The target is the delta subunit of retinal rod cGMP phosphodiesterase, a carrier of prenylated proteins.

Target sequence: MNLRDAETGKILWQGTEDLSVPGVEHEARVPKKILKCKAVSRELNFSSAEQMEKFRLEQKVFFKGQCLEEWFFEFGFVIPNSMNTWQSLIEAAPESQMMPANVLTGNVVIETKFYDDNLLVSTSRVRLFYV

The site combines strand, loop and helix residues, mixing hydrophobic side chains with polar and charged ones. The binder is a 115-residue nanobody.

Starting sequence: QVQLVESGGGLVQAGGSLRLSCAASGFTVYERVMYWYRQAPGKEREWVAAIIRNSDLTEYADSVKGRFTISRDNAKNTVYLQMNSLKPEDTAVYYCYVFYYESYWGQGTQVTVSA

Folding the sequences together gives this model.
Amino acid sequence: MNLRDAETGKILWQGTEDLSVPGVEHEARVPKKILKCKAVSRELNFSSAEQMEKFRLEQKVFFKGQCLEEWFFEFGFVIPNSMNTWQSLIEAAPESQMMPANVLTGNVVIETKFYDDNLLVSTSRVRLFYV
Amino acid sequence: QVQLVESGGGLVQAGGSLRLSCAASGFTVYERVMYWYRQAPGKEREWVAAIIRNSDLTEYADSVKGRFTISRDNAKNTVYLQMNSLKPEDTAVYYCYVFYYESYWGQGTQVTVSA
């Protein structure tokens, strides 16, 4: 997964781990400068062994257990075992980015629910550290 | 229409206290994170305090922790910043801020702390 500054196209963060694996809280270390971006472009590369009719995400941003934001992204149809790239725009000034990095680091958890239409496929959690 | 109106600024001697108010309209303050920022002459705007949506959880910048208290009155749809033990370095224009589909800033209220 890649995160880019949507205005400049520069890569802000690049991860190789599968952060979608359920049952554990993942950790991600992202650069502090991401908090100053007006918008972030997320590139997600994925495949599925199973066909999906309407692949989508519901994401919640938690700060110390309180939900600050909720986001919805839809990809659509997924061919089994196909290699897919999903570009998503995450606009700046969400409530989770208005505090400084030293307050946010270690206290922000991104909860992602993966759906095929209305069928919950999995839930993952990633704790953010701003470095 | 979202609107934020700050009041309560003024001139105060070091060691004194002021209470700032941010009267909000167009949204419910309890349902959003509400922020105070300040900007001193020649400096970048800095975050001061936040009160977290749907909770009583509050956060403060290190420079003001223990001296400033953010609060809200949901019945009046108003956010407060109680500033105690004021120092000359607290001199700034203080702004209320909310993100409600887009960013909204108040007009600011001047706080001046004399030695």
């Amino acid at each position: 997964m890649n995160l880019r500054d949507a205005e400049t196209g520069k890569i802000l963060w690049q991860g190789t781990e599968d952060l979608s694996v359920p049952g554990v809280e993942h950790e991600a270390r992202v650069p502090k400068k991401i908090l100053k971006c007006k918008a972030v472009s997320r590139e997600l590369n994925f495949s599925s062994a199973e066909q999906m009719e309407k692949f989508r995400l519901e994401q919640k941003v938690f700060f110390k257990g309180q939900c600050l934001e909720e986001w919805f992204f839809e990809f659509g149809f997924v061919i089994p075992n196909s290699m897919n790239t999903w570009q998503s725009l995450i606009e700046a000034a969400p409530e989770s980015q208005m505090m400084p990095a030293n307050v946010l680091t270690g206290n922000v958890v991104i909860e992602t629910k993966f759906y095929d239409d209305n069928l919950l496929v999995s839930t993952s959690r990633v704790r953010l550290f701003y470095v | 229409q979202v609107q934020l109106v700050e009041s309560g600024g003024g001139l105060v001697q070091a060691g004194g206290s002021l209470r700032l108010s941010c009267a909000a309209s167009g949204f419910t303050v309890y349902e959003r994170v509400m922020y105070w920022y300040r900007q001193a002459p020649g400096k970048e705007r800095e975050w001061v305090a936040a009160i977290i949506r749907n909770s009583d959880l509050t956060e403060y910048a290190d420079s003001v922790k223990g001296r400033f208290t953010i609060s809200r009155d949901n019945a009046k749809n108003t956010v407060y910043l109680q500033m105690n033990s004021l120092k000359p370095e607290d001199t700034a224009v203080y702004y209320c801020y909310v993100f409600y589909y887009e960013s909204y800033w108040g007009q600011g209220t001047q706080v001046t702390v004399s030695a």

One side of the site includes target Phe63, Lys64 and Gln66 through Leu68; the other lies between target Glu91 and Val103. Numbering runs sequentially along each chain, not by an antibody scheme, and all edits are to the binder. Every structure and binding effect described here is computed, not measured.

## Mutant 1

Binder Tyr35 hydrogen-bonds to the target Glu95 backbone and touches target Met98, while binder Leu57 rests against target Phe63 and Lys64. What do p.Tyr35Phe and p.Leu57Pro do together?

Result: The mutant is predicted to bind worse, with no reliable placement on the target. The missing hydroxyl or proline's constraint on CDR2 could be responsible.

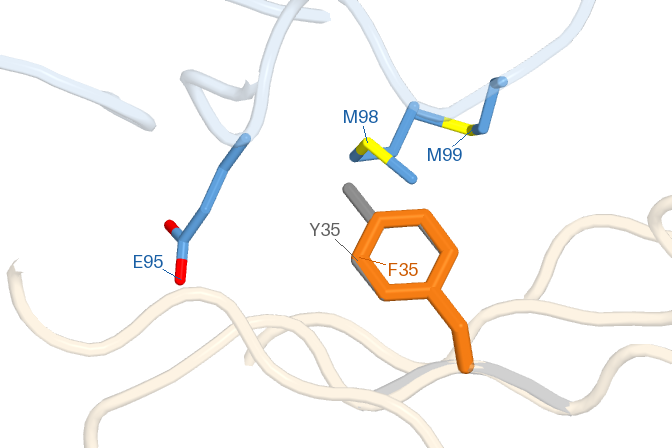
The edit p.Tyr35Phe is overlaid on the earlier pose near target Glu95, Met98 and Met99, with the old side chain gray, the new orange and target residues blue. Throughout, dashed lines are the polar contacts of just the one model drawn; a bond that most other predictions lack is treated as absent in the text.

## Mutant 2

Binder Arg32 grazes target Glu95, and binder Phe99 lies against target Ala93 and Pro94. How do p.Arg32Asn and p.Phe99His fare?

Result: Predicted binding is about the same, so neither edit is kept. Binder Asn32 has no stable contact, and binder His99 only brushes target Glu69. Several contacts with target Glu95 disappear, perhaps offset by a new hydrogen bond from binder Arg53 to the target Cys67 backbone.

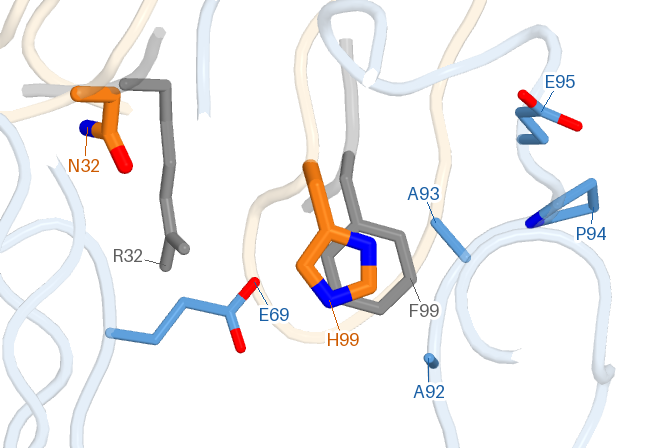
The edits p.Arg32Asn and p.Phe99His appear with target Glu69, Pro94 and Glu95.

## Mutant 3

What happens when p.Tyr35Lys alone replaces the CDR1 tyrosine that meets target Glu95 and Met98?

Result: The modelled interface deteriorates, and no dependable pose emerges. A flexible, charged chain may be poorly suited beside hydrophobic target Met98.

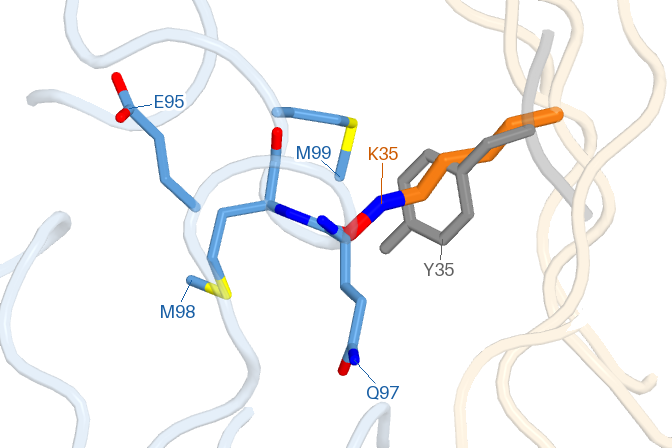
The edit p.Tyr35Lys is shown with target Glu95, Gln97 and Met98.

## Mutant 4

Binder Val33 touches target Glu95 and hydrogen-bonds to it through its own backbone. Binder Glu59 contacts target Phe63, Met99 and Val103 and forms a salt bridge with target Lys64. What follows from p.Val33Lys with p.Glu59Met?

Result: Predicted binding is far worse, and the pose is uncertain. Crowding at binder position 33 and loss of the salt bridge are both plausible causes.

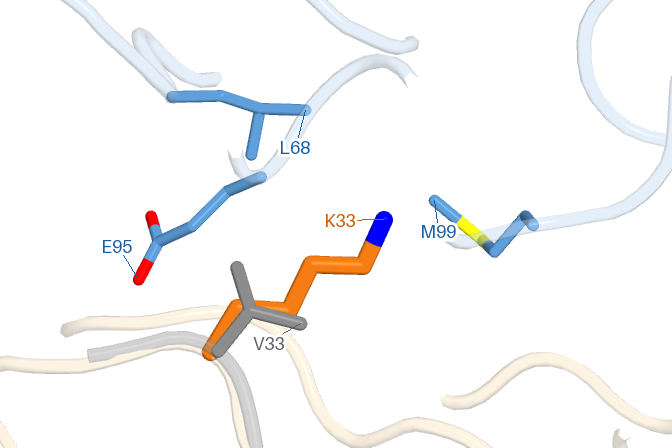
The edit p.Val33Lys is overlaid on the earlier pose near target Leu68, Glu95 and Met99.

## Mutant 5

Binder Tyr35 meets target Glu95 and Met98, and binder Phe99 meets target Ala93 and Pro94. What is the effect of p.Tyr35Arg with p.Phe99Ile?

Result: The modelled interface deteriorates sharply, leaving no trustworthy pose. Positive charge at binder position 35 may again be unwelcome, though the isoleucine could contribute.

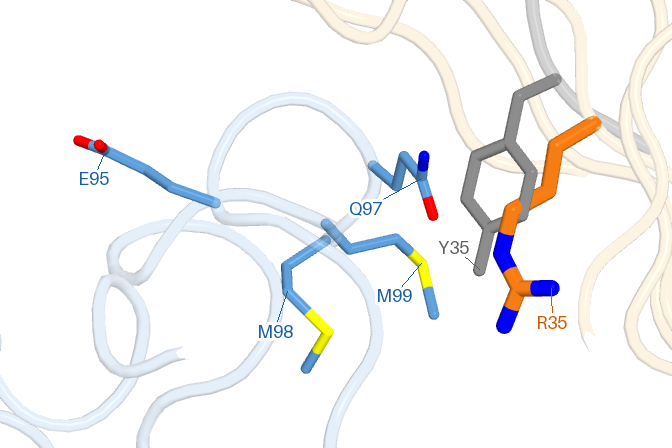
The edit p.Tyr35Arg appears with target Glu95, Gln97 and Met98.

## Mutant 6

Binder Ile52 sits against target Phe63 and Gln66, and binder Phe99 against target Ala93 and Pro94. What do p.Ile52Leu and p.Phe99His do?

Result: This mutant is predicted to bind far worse and cannot be placed reliably. Since the histidine is tolerated in mutant 2, suspicion falls on leucine's different branching, although it is not tested alone.

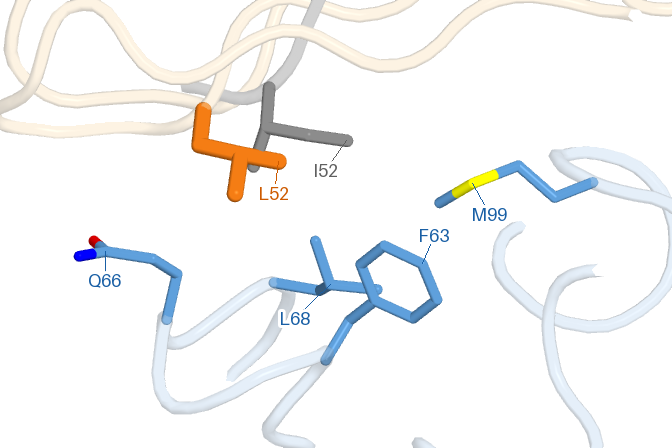
The edit p.Ile52Leu is shown with target Phe63, Gln66 and Met99.

## Mutant 7

Binder Val33 and Arg53 both engage target Glu95, the arginine through a salt bridge. That arginine also touches target Leu68 and hydrogen-bonds to its backbone. How do p.Val33Thr and p.Arg53Tyr fare?

Result: Binding is predicted to be far worse, with no settled pose. Losing the charge pair may matter, as may the added polarity at binder position 33.

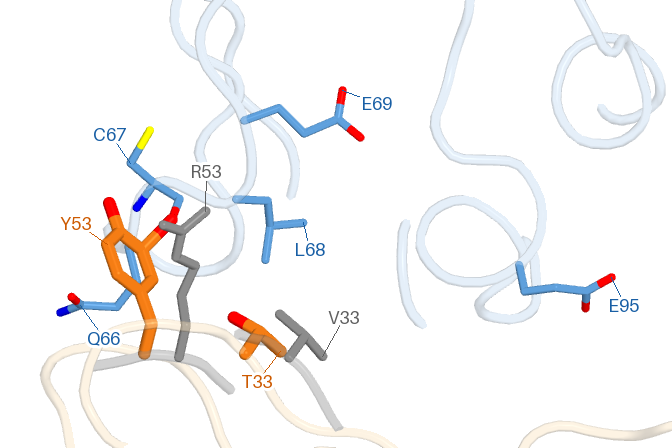
The edits p.Val33Thr and p.Arg53Tyr appear with target Leu68 and Glu95.

## Mutant 8

Binder Glu59 pairs with target Lys64 while lying against target Phe63, Met99 and Val103. What does p.Glu59Gln do?

Result: The modelled interface deteriorates, and its geometry becomes uncertain. Glutamine keeps roughly the same shape without the charge, suggesting that the salt bridge matters.

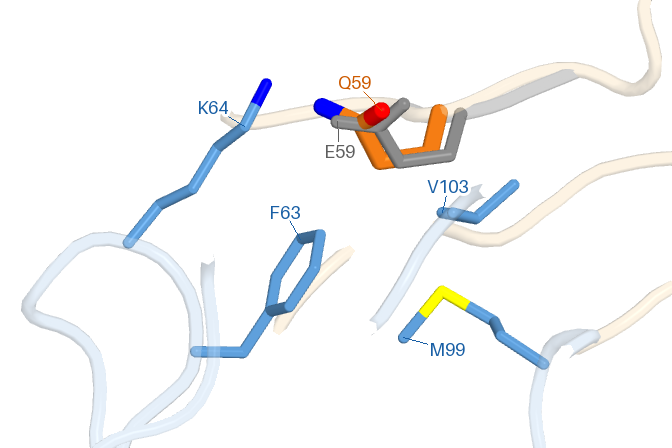
The edit p.Glu59Gln is shown with target Phe63, Lys64, Met99 and Val103.

## Mutant 9

In CDR3, binder Tyr97 touches target Met98, and binder Phe99 touches target Ala93 and Pro94. What follows from p.Tyr97Lys with p.Phe99Tyr?

Result: The mutant is predicted to bind better and becomes the best design so far. Binder Lys97 still meets target Met98, and binder Tyr99 meets target Pro94, while binder Tyr37 stops packing against that methionine. These contacts do not explain the gain.

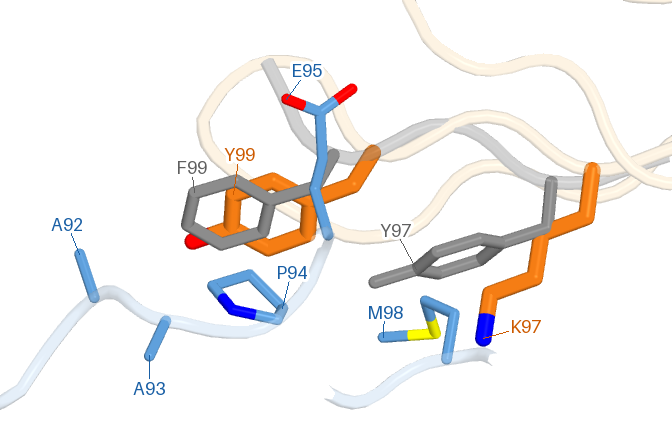
The edits p.Tyr97Lys and p.Phe99Tyr appear with target Ala93, Pro94 and Met98.

## Mutant 10

Binder Tyr35 still bonds to the target Glu95 backbone and touches target Met98; binder Tyr99 rests on target Pro94. What do p.Tyr35Gly and p.Tyr99Arg do?

Result: The modelled interface improves, and both edits carry forward. Binder Gly35 scarcely reaches target Met98, but binder Arg99 lies along target Pro94, Gln97 and Met98, hydrogen-bonding to the glutamine. Binder Trp47 replaces binder Tyr37 in bonding to the target Met98 backbone, and binder Val33 now touches that methionine too. Glycine may make room for this rearrangement, but neither edit can be credited alone.

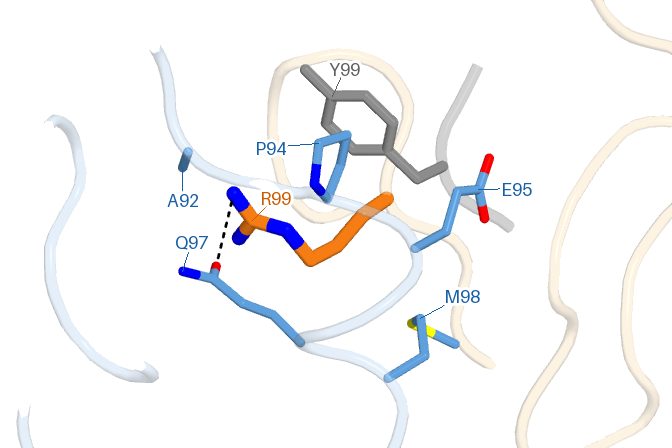
The edit p.Tyr99Arg is shown with target Pro94, Gln97 and Met98.

## Mutant 11

Binder Val33 now touches target Glu95 and Met98, keeping its backbone hydrogen bond to the glutamate. How does p.Val33Tyr fare?

Result: Predicted binding is far worse. The tyrosine retains both neighbours but loses the hydrogen bond, and the bond to the target Met98 backbone reverts from binder Trp47 to Tyr37. The bulky ring probably shifts the fit.

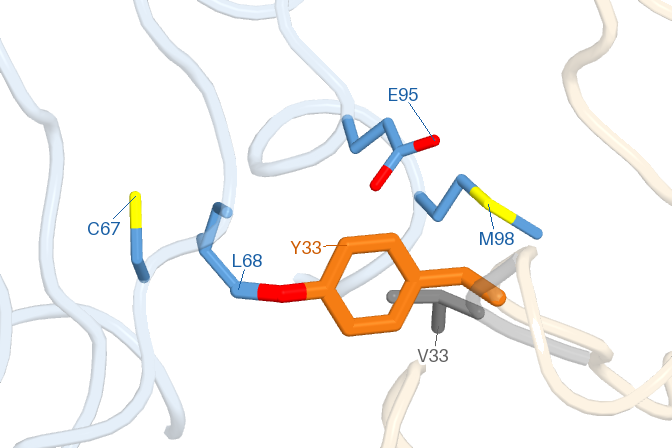
The edit p.Val33Tyr appears with target Leu68, Glu95 and Met98.

## Mutant 12

Binder Ser55 in CDR2 lies against target Gln66. What is the effect of p.Ser55Val?

Result: The mutant is predicted to bind worse. Valine touches the same residue, so contacts offer no explanation; a small polar side chain may simply suit this loop.

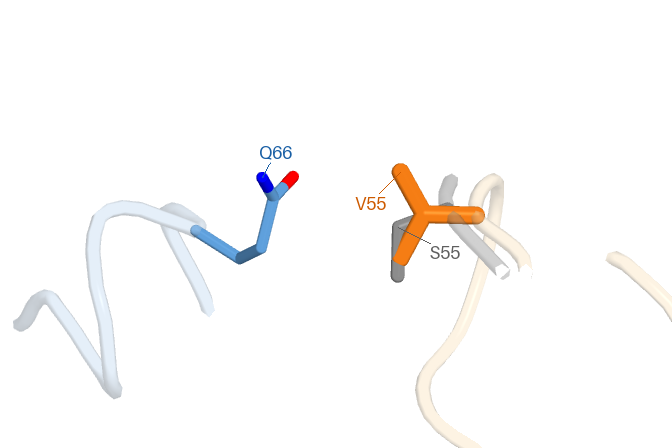
The edit p.Ser55Val is shown beside target Gln66.

## Mutant 13

Binder Ile52 contacts target Phe63, Gln66 and Met99. Binder Glu59 pairs with target Lys64 and touches target Phe63, Met99 and Val103. What do p.Ile52Tyr and p.Glu59Tyr do?

Result: The modelled interface deteriorates severely, with no credible pose. Two large rings may crowd the patch around target Phe63, and tyrosine cannot supply the salt bridge.

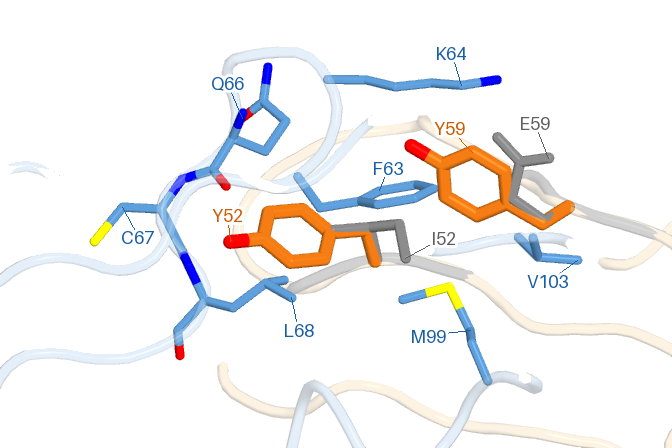
The edits p.Ile52Tyr and p.Glu59Tyr are overlaid on the earlier pose near target Phe63, Lys64, Gln66 and Met99.

## Mutant 14

In the best design so far, binder Arg32 forms a salt bridge with target Glu95. What follows from p.Arg32Lys?

Result: Binding is predicted to be better, and the edit is kept. Lysine preserves the bridge and also nestles against the glutamate, while binder Leu57 gains contact with target Gln66. The slimmer cation probably fits more closely.

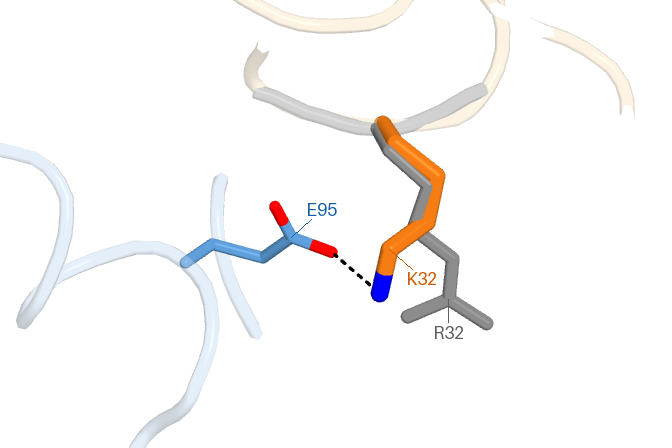
The edit p.Arg32Lys appears beside target Glu95.

## Mutant 15

Binder Ser55 touches target Gln66, while binder Arg99 spans target Pro94, Gln97 and Met98, hydrogen-bonding to Gln97. How do p.Ser55Phe and p.Arg99Phe fare?

Result: This pair is predicted to bind far worse. Binder Phe55 still meets target Gln66, but binder Phe99 only grazes target Met98, and binder Lys32 and Arg53 lose contacts with target Glu95. Removing arginine's reach may loosen this side, though bulk at binder position 55 could also hurt.

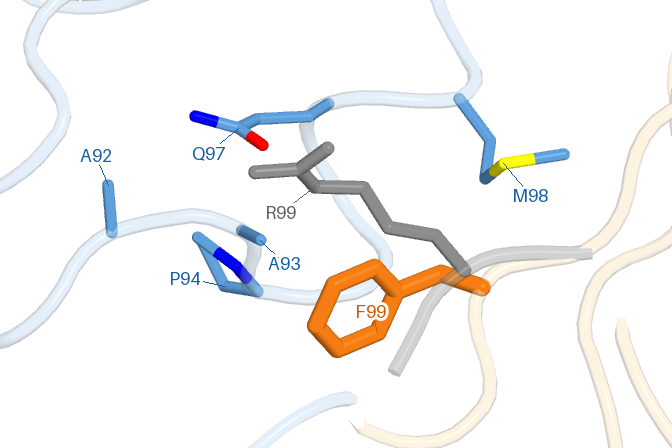
The edit p.Arg99Phe is shown with target Pro94, Gln97 and Met98.

## Mutant 16

Starting again with binder Ser55 against target Gln66 and binder Arg99 along target Pro94, Gln97 and Met98, what do p.Ser55Tyr and p.Arg99His do?

Result: The modelled interface deteriorates greatly. Binder Tyr55 keeps the target Gln66 contact, but binder Ile52 loses it, and binder His99 reaches only target Pro94. Binder Lys32 and Arg53 stop packing against target Glu95, although the arginine gains polar contacts. Shorter reach at binder position 99 and added bulk at 55 may both contribute.

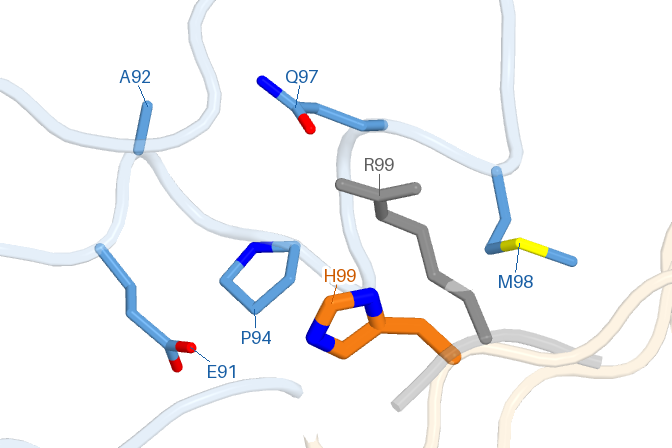
The edit p.Arg99His appears with target Pro94, Gln97 and Met98.

## What the target wants

The best design overall is mutant 14, predicted to bind far better than the start. Its net edits are p.Arg32Lys, p.Tyr35Gly, p.Tyr97Lys and p.Phe99Arg.

Final sequence: QVQLVESGGGLVQAGGSLRLSCAASGFTVYEKVMGWYRQAPGKEREWVAAIIRNSDLTEYADSVKGRFTISRDNAKNTVYLQMNSLKPEDTAVYYCKVRYYESYWGQGTQVTVSA

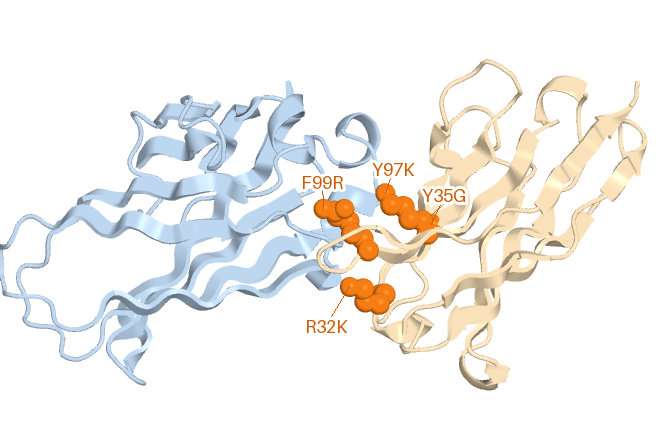
The final complex shows the target in pale blue, the binder in pale orange and side chains that differ from the start as orange spheres.

Around target Glu95 and Met98, the predictions favor lysine at binder position 32 for a close salt bridge and compact valine at 33, with framework Trp47 bonding to the target backbone. They also favor long, hydrogen-bonding binder Arg99 together with Gly35 and Lys97, although these three are never tested singly.

Along target Phe63 to Leu68, they favor the binder's original CDR2: hydrophobic Ile52 and Leu57, Arg53 bonding to the target backbone, small Ser55, and negatively charged Glu59 facing target Lys64. In the binder, they argue against bulk at 33, positive charge at 35, larger side chains at 55 and loss of the charge at 59. On the evidence of paired edits only, they also discourage replacing Ile52, Arg53 or Arg99.